Interviewer: The target is a bacterial protein, the hypervirulence associated protein TUDOR domain-containing protein.

Target sequence: MTKHYDEGDTVEWDWGNGTAQGKVAQKYTQKRTLKIDGSEVTRDADDDDPAYRIEQEDGGTVLKSHSELRKA

Starting minibinder: SKEKAKIIKKLKKALKKLKKEGGADKELLRAASEAIKKVDDEAFRRFKRAVKRFKKRNPGASKRILRILSRIIKLFRRIKNAPSQ

In silico complex, binder last:
């Protein structure tokens, strides 16, 4: 049973040659598409691998699956 | 990773267009090159600051150079959202 992250949790993921961090703003347990910076971003999601909208301090938004994240 | 690789290729092409266009200062070109080479938050933040300073110093900058800079920023944000492999 995978424990979901909660709103406000700081999470980390790999991108490029380093890591990025942000705070969970919303959880999705069904497939979700968001429009981010004029582009559609989609993640499949279910109760075992939910997806999260994550907000960064610089105002950036990402949509990531639970399996792509670590608790920071 | 395949999506990230495709985006990095587009970033390299955009950098070539920026250099060919002319009008970008040395700071901006170095910051763009470093951001594309490293692909990390620190280098990307430095690039965004260099863009801000460039726009302030060059209020009459051509629409073509500004569109190239905007595309580079959008491509980096797409890498951040690309699925992990």
């Amino acid at each position: 049973m995978t424990k979901h992250y909660d709103e406000g949790d700081t999470v980390e993921w790999d991108w490029g040659n380093g890591t990025a961090q942000g705070k969970v703003a919303q959880k999705y347990t069904q497939k979700r598409t968001l429009k981010i910076d004029g582009s559609e971003v989609t993640r499949d999601a279910d109760d075992d691998d939910p997806a999260y909208r994550i907000e960064q301090e610089d105002g950036g938004t990402v949509l990531k699956s639970h399996s792509e994240l670590r608790k920071a | 990773s395949k999506e990230k690789a495709k985006i990095i290729k587009k970033l390299k092409k955009a950098l070539k267009k920026l250099k060919k266009e002319g009008g970008a200062d040395k700071e901006l070109l170095r910051a763009a090159s470093e951001a594309i080479k490293k692909v990390d938050d620190e280098a990307f933040r430095r690039f965004k600051r260099a863009v801000k300073r460039f726009k302030k110093r060059n209020p009459g900058a051509s629409k073509r150079i500004l569109r190239i800079l905007s595309r580079i920023i959008k491509l980096f944000r797409r890498i951040k959202n690309a699925p992990s492999q």

Designer: All structures and binding outcomes here are computed predictions, not measurements.

Interviewer: The first step puts tyrosine in place of the binder's Lys80. Does it compromise binding relative to the starting design, our reference?

Designer: Yes, predicted binding suffers, so the reference stands. Lys80, on helix 4, lies against target Trp15 and Val62 and hydrogen bonds to target Gln56, while its backbone bonds to target Lys64. The variant cannot be placed reliably. A rigid ring probably cannot substitute for a slender chain with a polar tip.

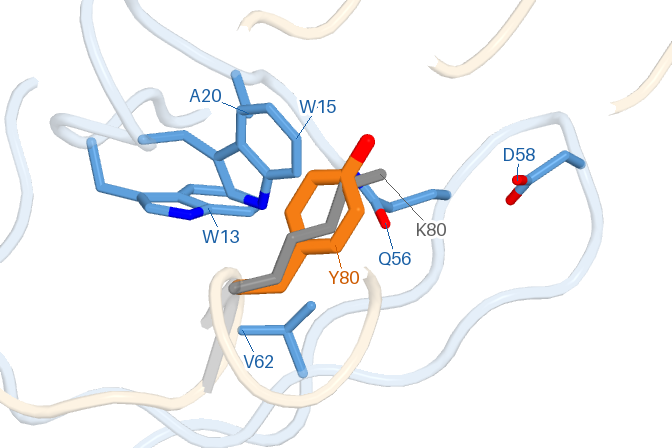
Tyrosine (orange) in place of binder Lys80 (gray), with target residues including Trp15, Gln56 and Val62 in blue. The close-ups each come from a single predicted structure, whose polar contacts are dashed; the text follows the consensus of the predictions, so the two can differ.

Interviewer: Does glutamate in place of binder Asp41 raise, lower or preserve binding?

Designer: It raises predicted binding and becomes the reference. Aspartate, on helix 3, hydrogen bonds to target Trp15. Glutamate keeps that bond and adds one to target Gln56, plausibly because its extra carbon extends its reach. That appears to outweigh lost packing against target Ala20, and between binder Ser84 and target Glu68.

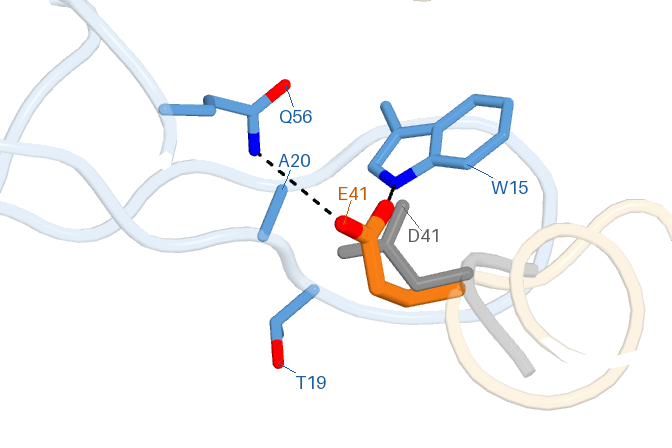
Glutamate in place of binder Asp41, with target Trp15, Ala20 and Gln56.

Interviewer: Is binding enhanced by leucine in place of binder Lys38?

Designer: No, the prediction is essentially unaltered, and lysine stays. This helix 2 position bonds to target Asn17 through its backbone, which either residue can supply.

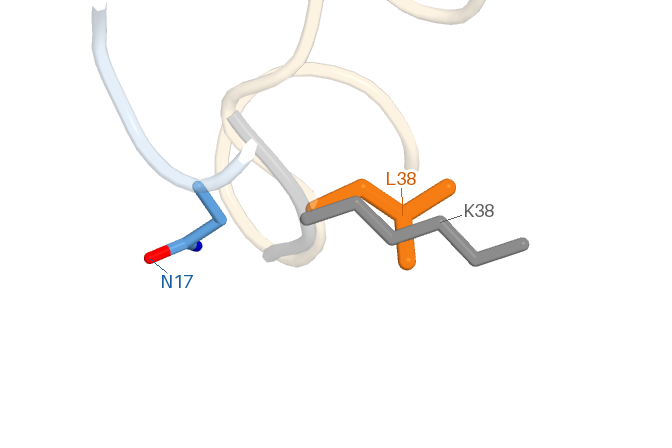
Leucine in place of binder Lys38, beside target Asn17.

Interviewer: Does threonine in place of binder Ala82 compromise binding?

Designer: No, it is predicted to match the reference, and is not kept. This loop residue retains its backbone bond to target Lys64. Binder Arg77, Lys80 and Pro83 gain packing, while binder Asn81 loses a bond to the backbone of target Thr61.

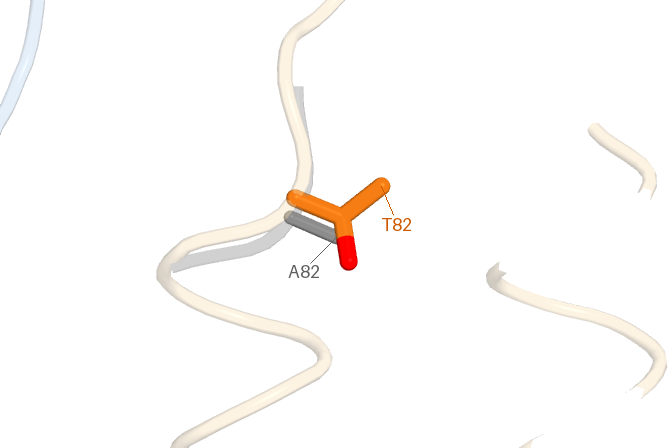
Threonine in place of binder Ala82, with no target residue close enough to draw.

Interviewer: And leucine in place of that same Ala82: is binding raised, lowered or preserved?

Designer: Raised, in the model, making this the reference. The backbone bond persists, and the surrounding changes largely repeat those with threonine, although here binder Ser84 settles back against target Glu68. Leucine's side chain gains no steady contact, so its advantage is not clearly explained.

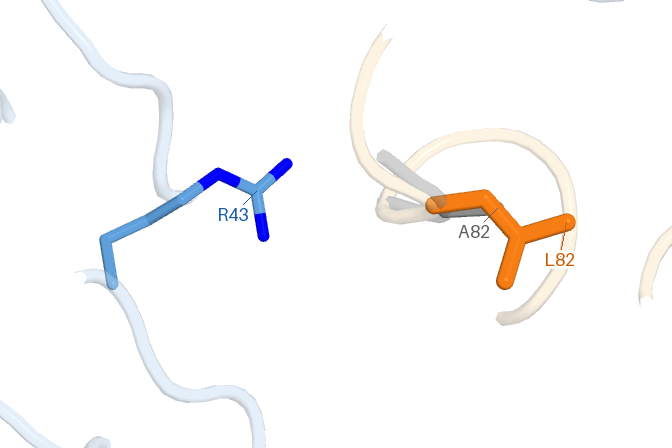
Leucine in place of binder Ala82, near target Arg43.

Interviewer: Does alanine in place of binder Pro83 enhance binding?

Designer: No, predicted binding is diminished, so proline stays. Proline rests against target Arg43, which alanine only grazes. Further away, some contacts form, but the binder's backbone bonds to target Asn17 disappear, as does binder Glu41's bond to target Trp15. Proline's rigidity may help seat the whole interface.

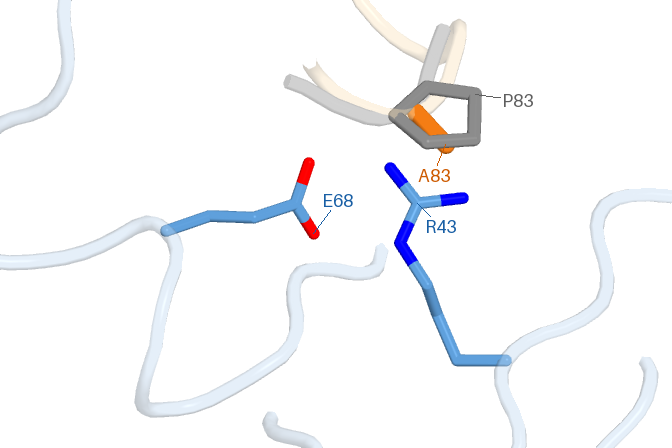
Alanine in place of binder Pro83, with target Arg43 and Glu68.

Interviewer: The next step puts tryptophan in place of binder Phe44. Does that compromise binding?

Designer: Yes, the prediction worsens, and the edit is dropped. Either ring reaches from helix 3 to target Trp15, but with tryptophan, binder Glu41 loses its packing there and binder Lys80 loses its packing on target Val62. The larger ring may crowd its neighbours.

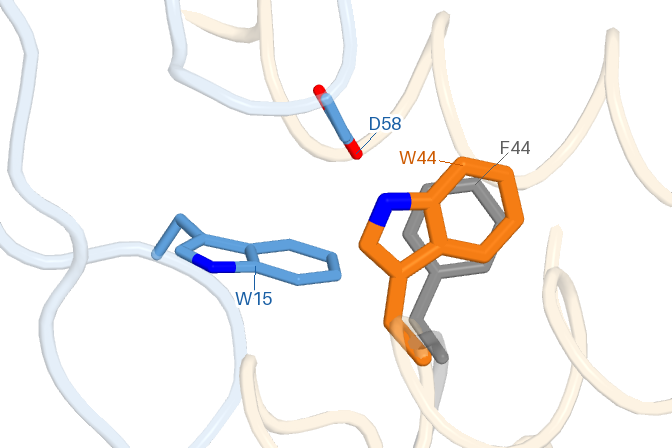
Tryptophan in place of binder Phe44, with target Trp15 and Asp58.

Interviewer: Tell me whether isoleucine in place of binder Phe44 raises, lowers or preserves binding.

Designer: It lowers predicted binding sharply, so phenylalanine remains. Isoleucine still meets target Trp15, but binder Phe76 no longer does. With both a larger ring and a branched chain faring worse, this spot seems to need phenylalanine's size and flat shape.

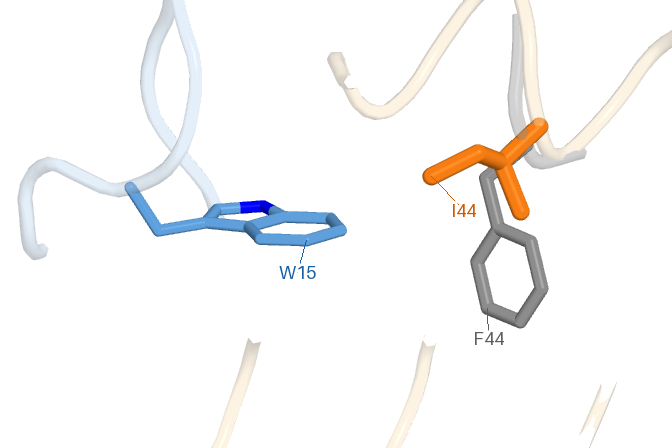
Isoleucine in place of binder Phe44, beside target Trp15.

Interviewer: Is binding enhanced by glutamate in place of binder Lys4?

Designer: Yes, modelled binding is enhanced, and this becomes the reference. Lysine, on helix 1, only brushes target Gly16 and Asn17, and glutamate only brushes Gly16, so contacts don't explain it. Trimming the binder's large positive charge might help.

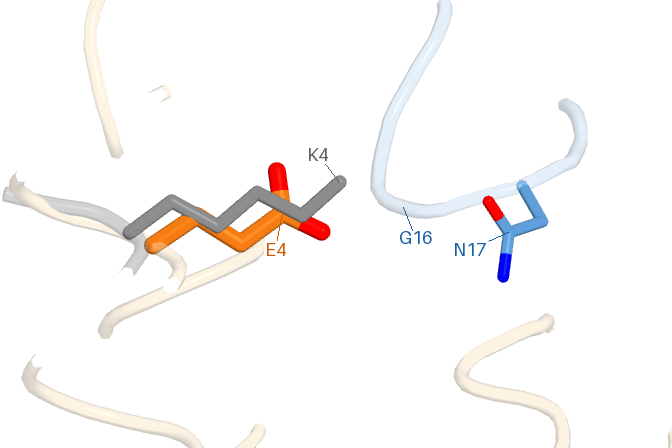
Glutamate in place of binder Lys4, with target Gly16 and Asn17.

Interviewer: This step pairs alanine in place of binder Glu41 with aspartate in place of binder Leu82. Do they compromise binding?

Designer: Yes, severely in the prediction, and neither is kept. No dependable bound arrangement emerges. Alanine cannot make glutamate's hydrogen bonds to target Trp15 and Gln56, and aspartate adds charge where the loop's backbone meets target Lys64. Either edit, or both, could be responsible.

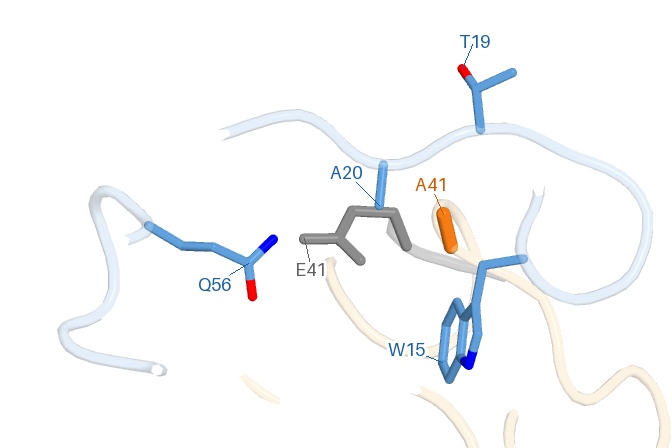
Alanine in place of binder Glu41, with target Trp15, Ala20 and Gln56.

Interviewer: Does tyrosine in place of binder Asn81 raise, lower or preserve binding?

Designer: It greatly lowers computed binding, so asparagine stays. Asn81, on helix 4, nestles against target Val41 and Val62 and hydrogen bonds to the backbone of target Leu63. Tyrosine adds contacts with target Ile36 and Asp37 but gives up that bond. A small amide that pairs with the target's strand seems to matter more than added surface.

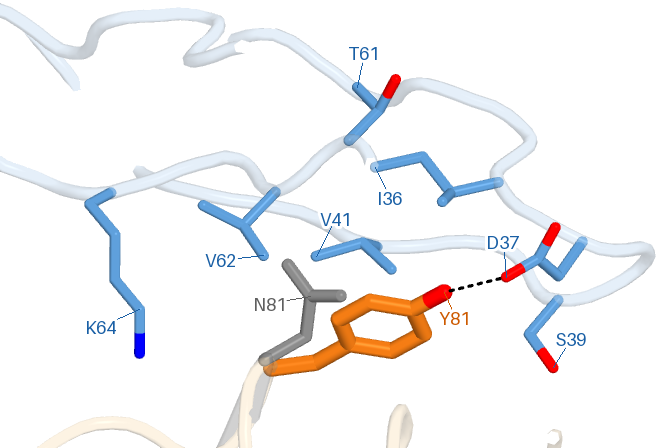
Tyrosine in place of binder Asn81, with target Ile36, Asp37, Val41 and Val62.

Interviewer: Is binding enhanced by leucine in place of binder Lys48, together with lysine in place of binder Ser70?

Designer: Yes, the prediction improves, and both enter the reference. Position 48, on helix 3, trades a salt bridge with target Asp58 for packing against it. Binder Arg77 now forms a salt bridge with Asp58 and bonds to its backbone, although binder Glu41's like charge also comes close. Position 70, on helix 4, has no steady target contact either way. Leucine may free Asp58 for arginine, but neither edit is tested alone.

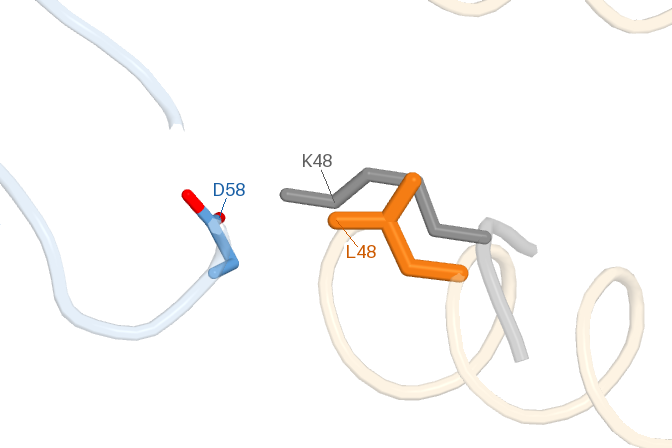
Leucine in place of binder Lys48, beside target Asp58.

Interviewer: Do lysine in place of binder Glu41 and lysine in place of binder Arg77 together compromise binding?

Designer: Yes, the predicted loss is large, and both are discarded. The model finds no trustworthy placement. In the reference, Glu41 bonds to target Trp15 and Gln56, while Arg77 spans target Asp37 and Asp58. Lysine cannot accept hydrogen bonds as glutamate does, and it lacks arginine's broad, forked tip, so either edit could contribute.

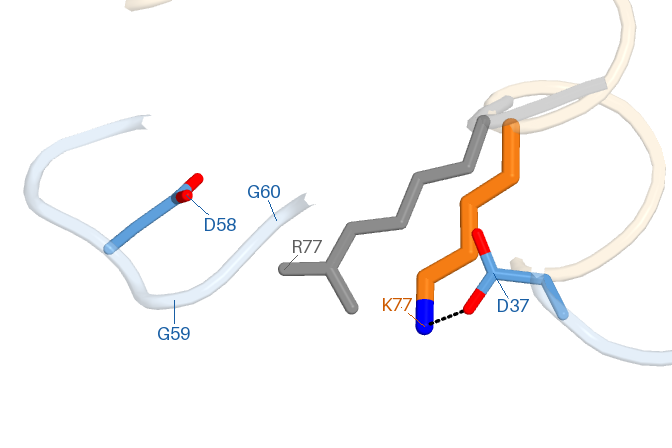
Lysine in place of binder Arg77, with target Asp37, Asp58 and Gly60.

Interviewer: Take threonine in place of binder Val39 with phenylalanine in place of binder Asn81. Is binding raised, lowered or preserved?

Designer: Lowered a great deal, by prediction, so the reference holds. Threonine keeps the loop's backbone bond to target Asn17 but shifts its packing from target Trp15 to Gly16. Phenylalanine reaches target Ile36 but forfeits asparagine's bonds to the backbone of target Thr61 and Leu63. That echoes tyrosine at position 81, though this step cannot separate the two edits.

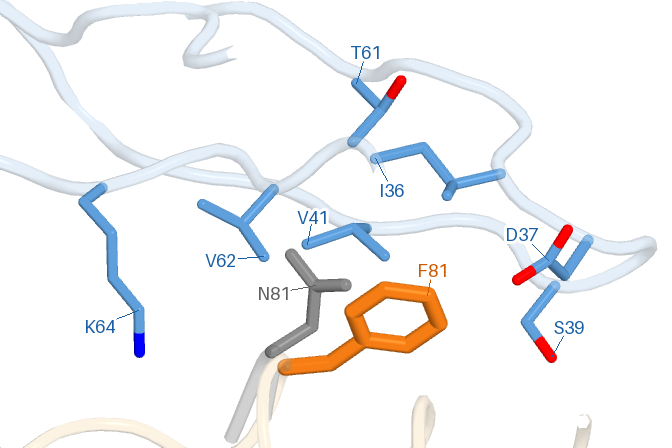
Phenylalanine in place of binder Asn81, with target Ile36, Val41, Thr61 and Val62.

Interviewer: Is binding enhanced by phenylalanine in place of binder Arg77?

Designer: No, expected binding is diminished, and arginine stays. The ring still lies against target Asp37 and Gly60, but both salt bridges and the bond to target Asp58's backbone vanish. Binder Arg45 picks up a salt bridge to Asp58, apparently without making up the difference.

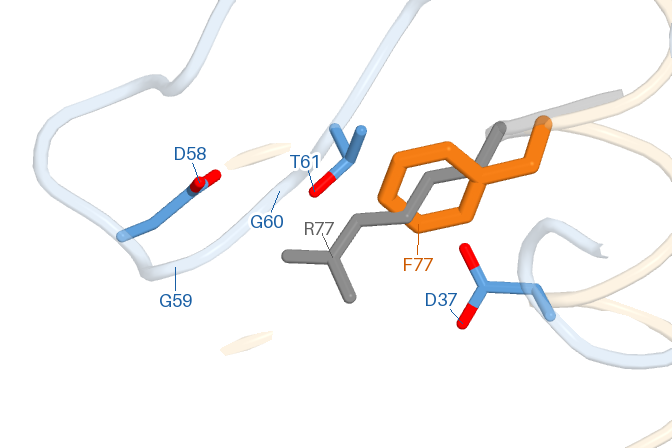
Phenylalanine in place of binder Arg77, with target Asp37, Asp58 and Gly60.

Interviewer: Does alanine in place of binder Lys74 compromise binding?

Designer: No, it is predicted to match the reference, which stays unchanged. Lysine, on helix 4, leans on target Asp37, whereas alanine hardly reaches it. That contact may be dispensable, or offset as binder Arg78 meets target Ser39 and binder Lys80 forms a salt bridge with target Asp58.

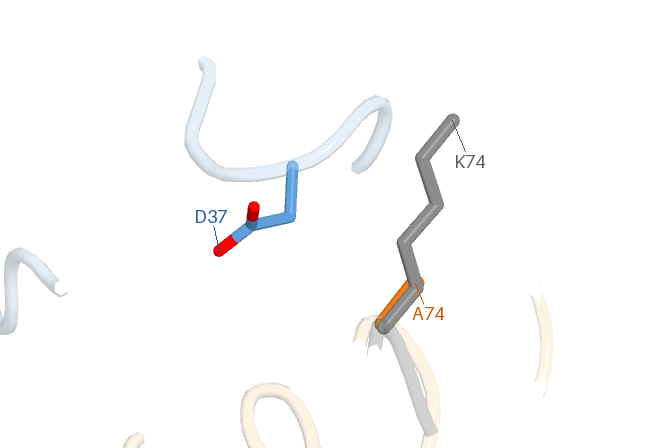
Alanine in place of binder Lys74, near target Asp37.

Interviewer: Does serine in place of binder Arg45 raise, lower or preserve binding?

Designer: It preserves predicted binding and is not carried forward. Arginine, on helix 3, only skims target Gln21, Gln56, Glu57 and Asp58, and serine makes no lasting contact. There seems to be little to lose.

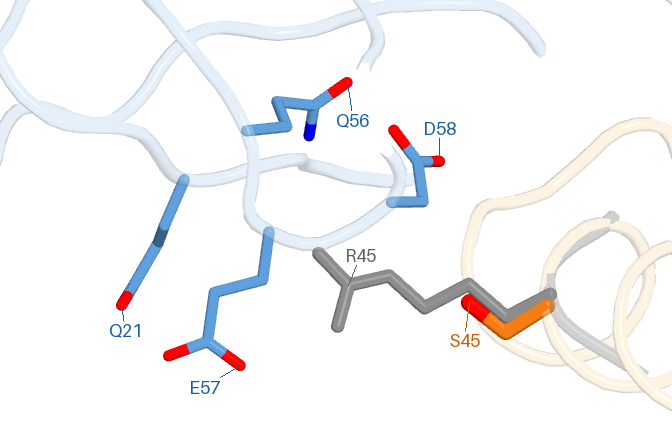
Serine in place of binder Arg45, with target Gln21, Gln56, Glu57 and Asp58.

Interviewer: Is binding enhanced by proline in place of binder Lys80?

Designer: No, predicted binding is greatly diminished, so lysine remains. No convincing complex emerges. Proline lacks the long chain that covers target Trp15 and Val62 and reaches target Gln56, and it may also distort helix 4.

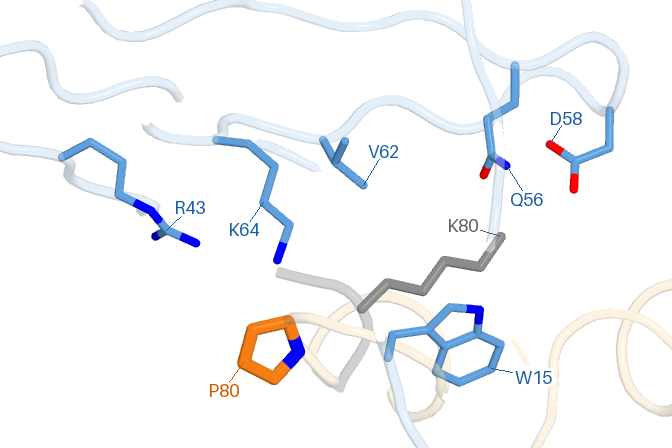
Proline in place of binder Lys80, laid onto the reference's pose, with target Trp15, Gln56, Val62 and Lys64.

Interviewer: Does tryptophan in place of binder Asp40, with glutamine in place of binder Arg78, compromise binding?

Designer: Yes, heavily in the model, and neither is adopted. Both original residues scarcely meet the target. Tryptophan now presses on target Asn17, while glutamine touches target Ser39 and bonds to target Asp37's backbone. But binder Lys38 and Val39 lose their backbone bonds to Asn17, and binder Glu41 loses its bond to target Trp15. The bulky ring may displace the loop, though its effect is not isolated.

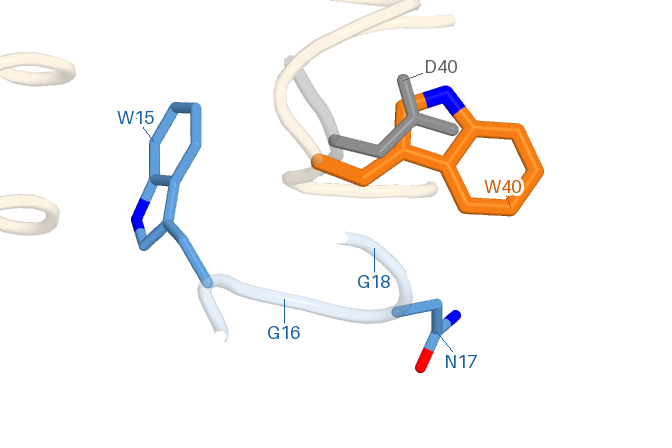
Tryptophan in place of binder Asp40, with target Trp15, Gly16, Asn17 and Gly18.

Interviewer: Which design comes out best overall?

Designer: The one with glutamate in place of Lys4 and of Asp41, leucine in place of Lys48 and of Ala82, and lysine in place of Ser70. It is predicted to bind far better than the start, with a confidently modelled interface.

Its sequence: SKEEAKIIKKLKKALKKLKKEGGADKELLRAASEAIKKVDEEAFRRFLRAVKRFKKRNPGASKRILRILKRIIKLFRRIKNLPSQ

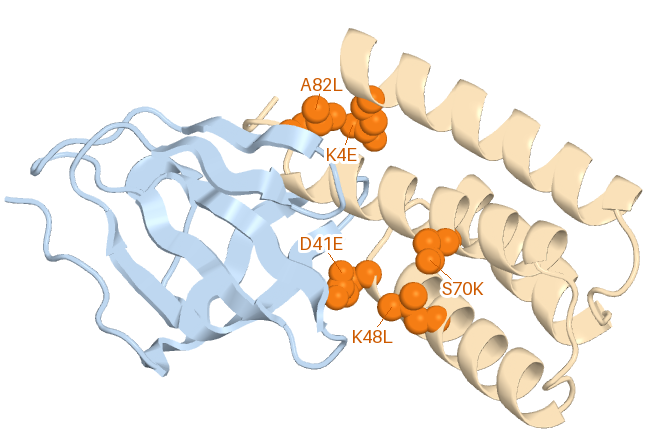
The whole final complex, with the target pale blue, the binder pale orange and side chains that differ from the start as orange spheres.

Interviewer: So what does this target want from a binder?

Designer: The predictions favor a hydrophobic cradle for target Trp15, built from binder Val39, Phe44, Phe76 and Ile79, with phenylalanine preferred at 44. Around it, they favor polar binder side chains of the right reach: glutamate at 41 for target Trp15 and Gln56, lysine at 80 for the same pair, asparagine at 81 for the target's strand backbone, and arginine at 77 for target Asp37 and Asp58.

They also favor preserving the binder's backbone bonds to target Asn17, Arg43, Lys64 and Glu68, with leucine at binder position 82 and proline at 83. Glutamate at 4 helps for unclear reasons, and leucine at 48 with lysine at 70 helps as a pair. Binder positions 38, 45 and 74 tolerate the edits tried.

The predictions argue against aromatic rings at binder positions 77, 80 and 81, proline at 80, and new packing that costs existing hydrogen bonds to target Trp15, Asn17 or Leu63.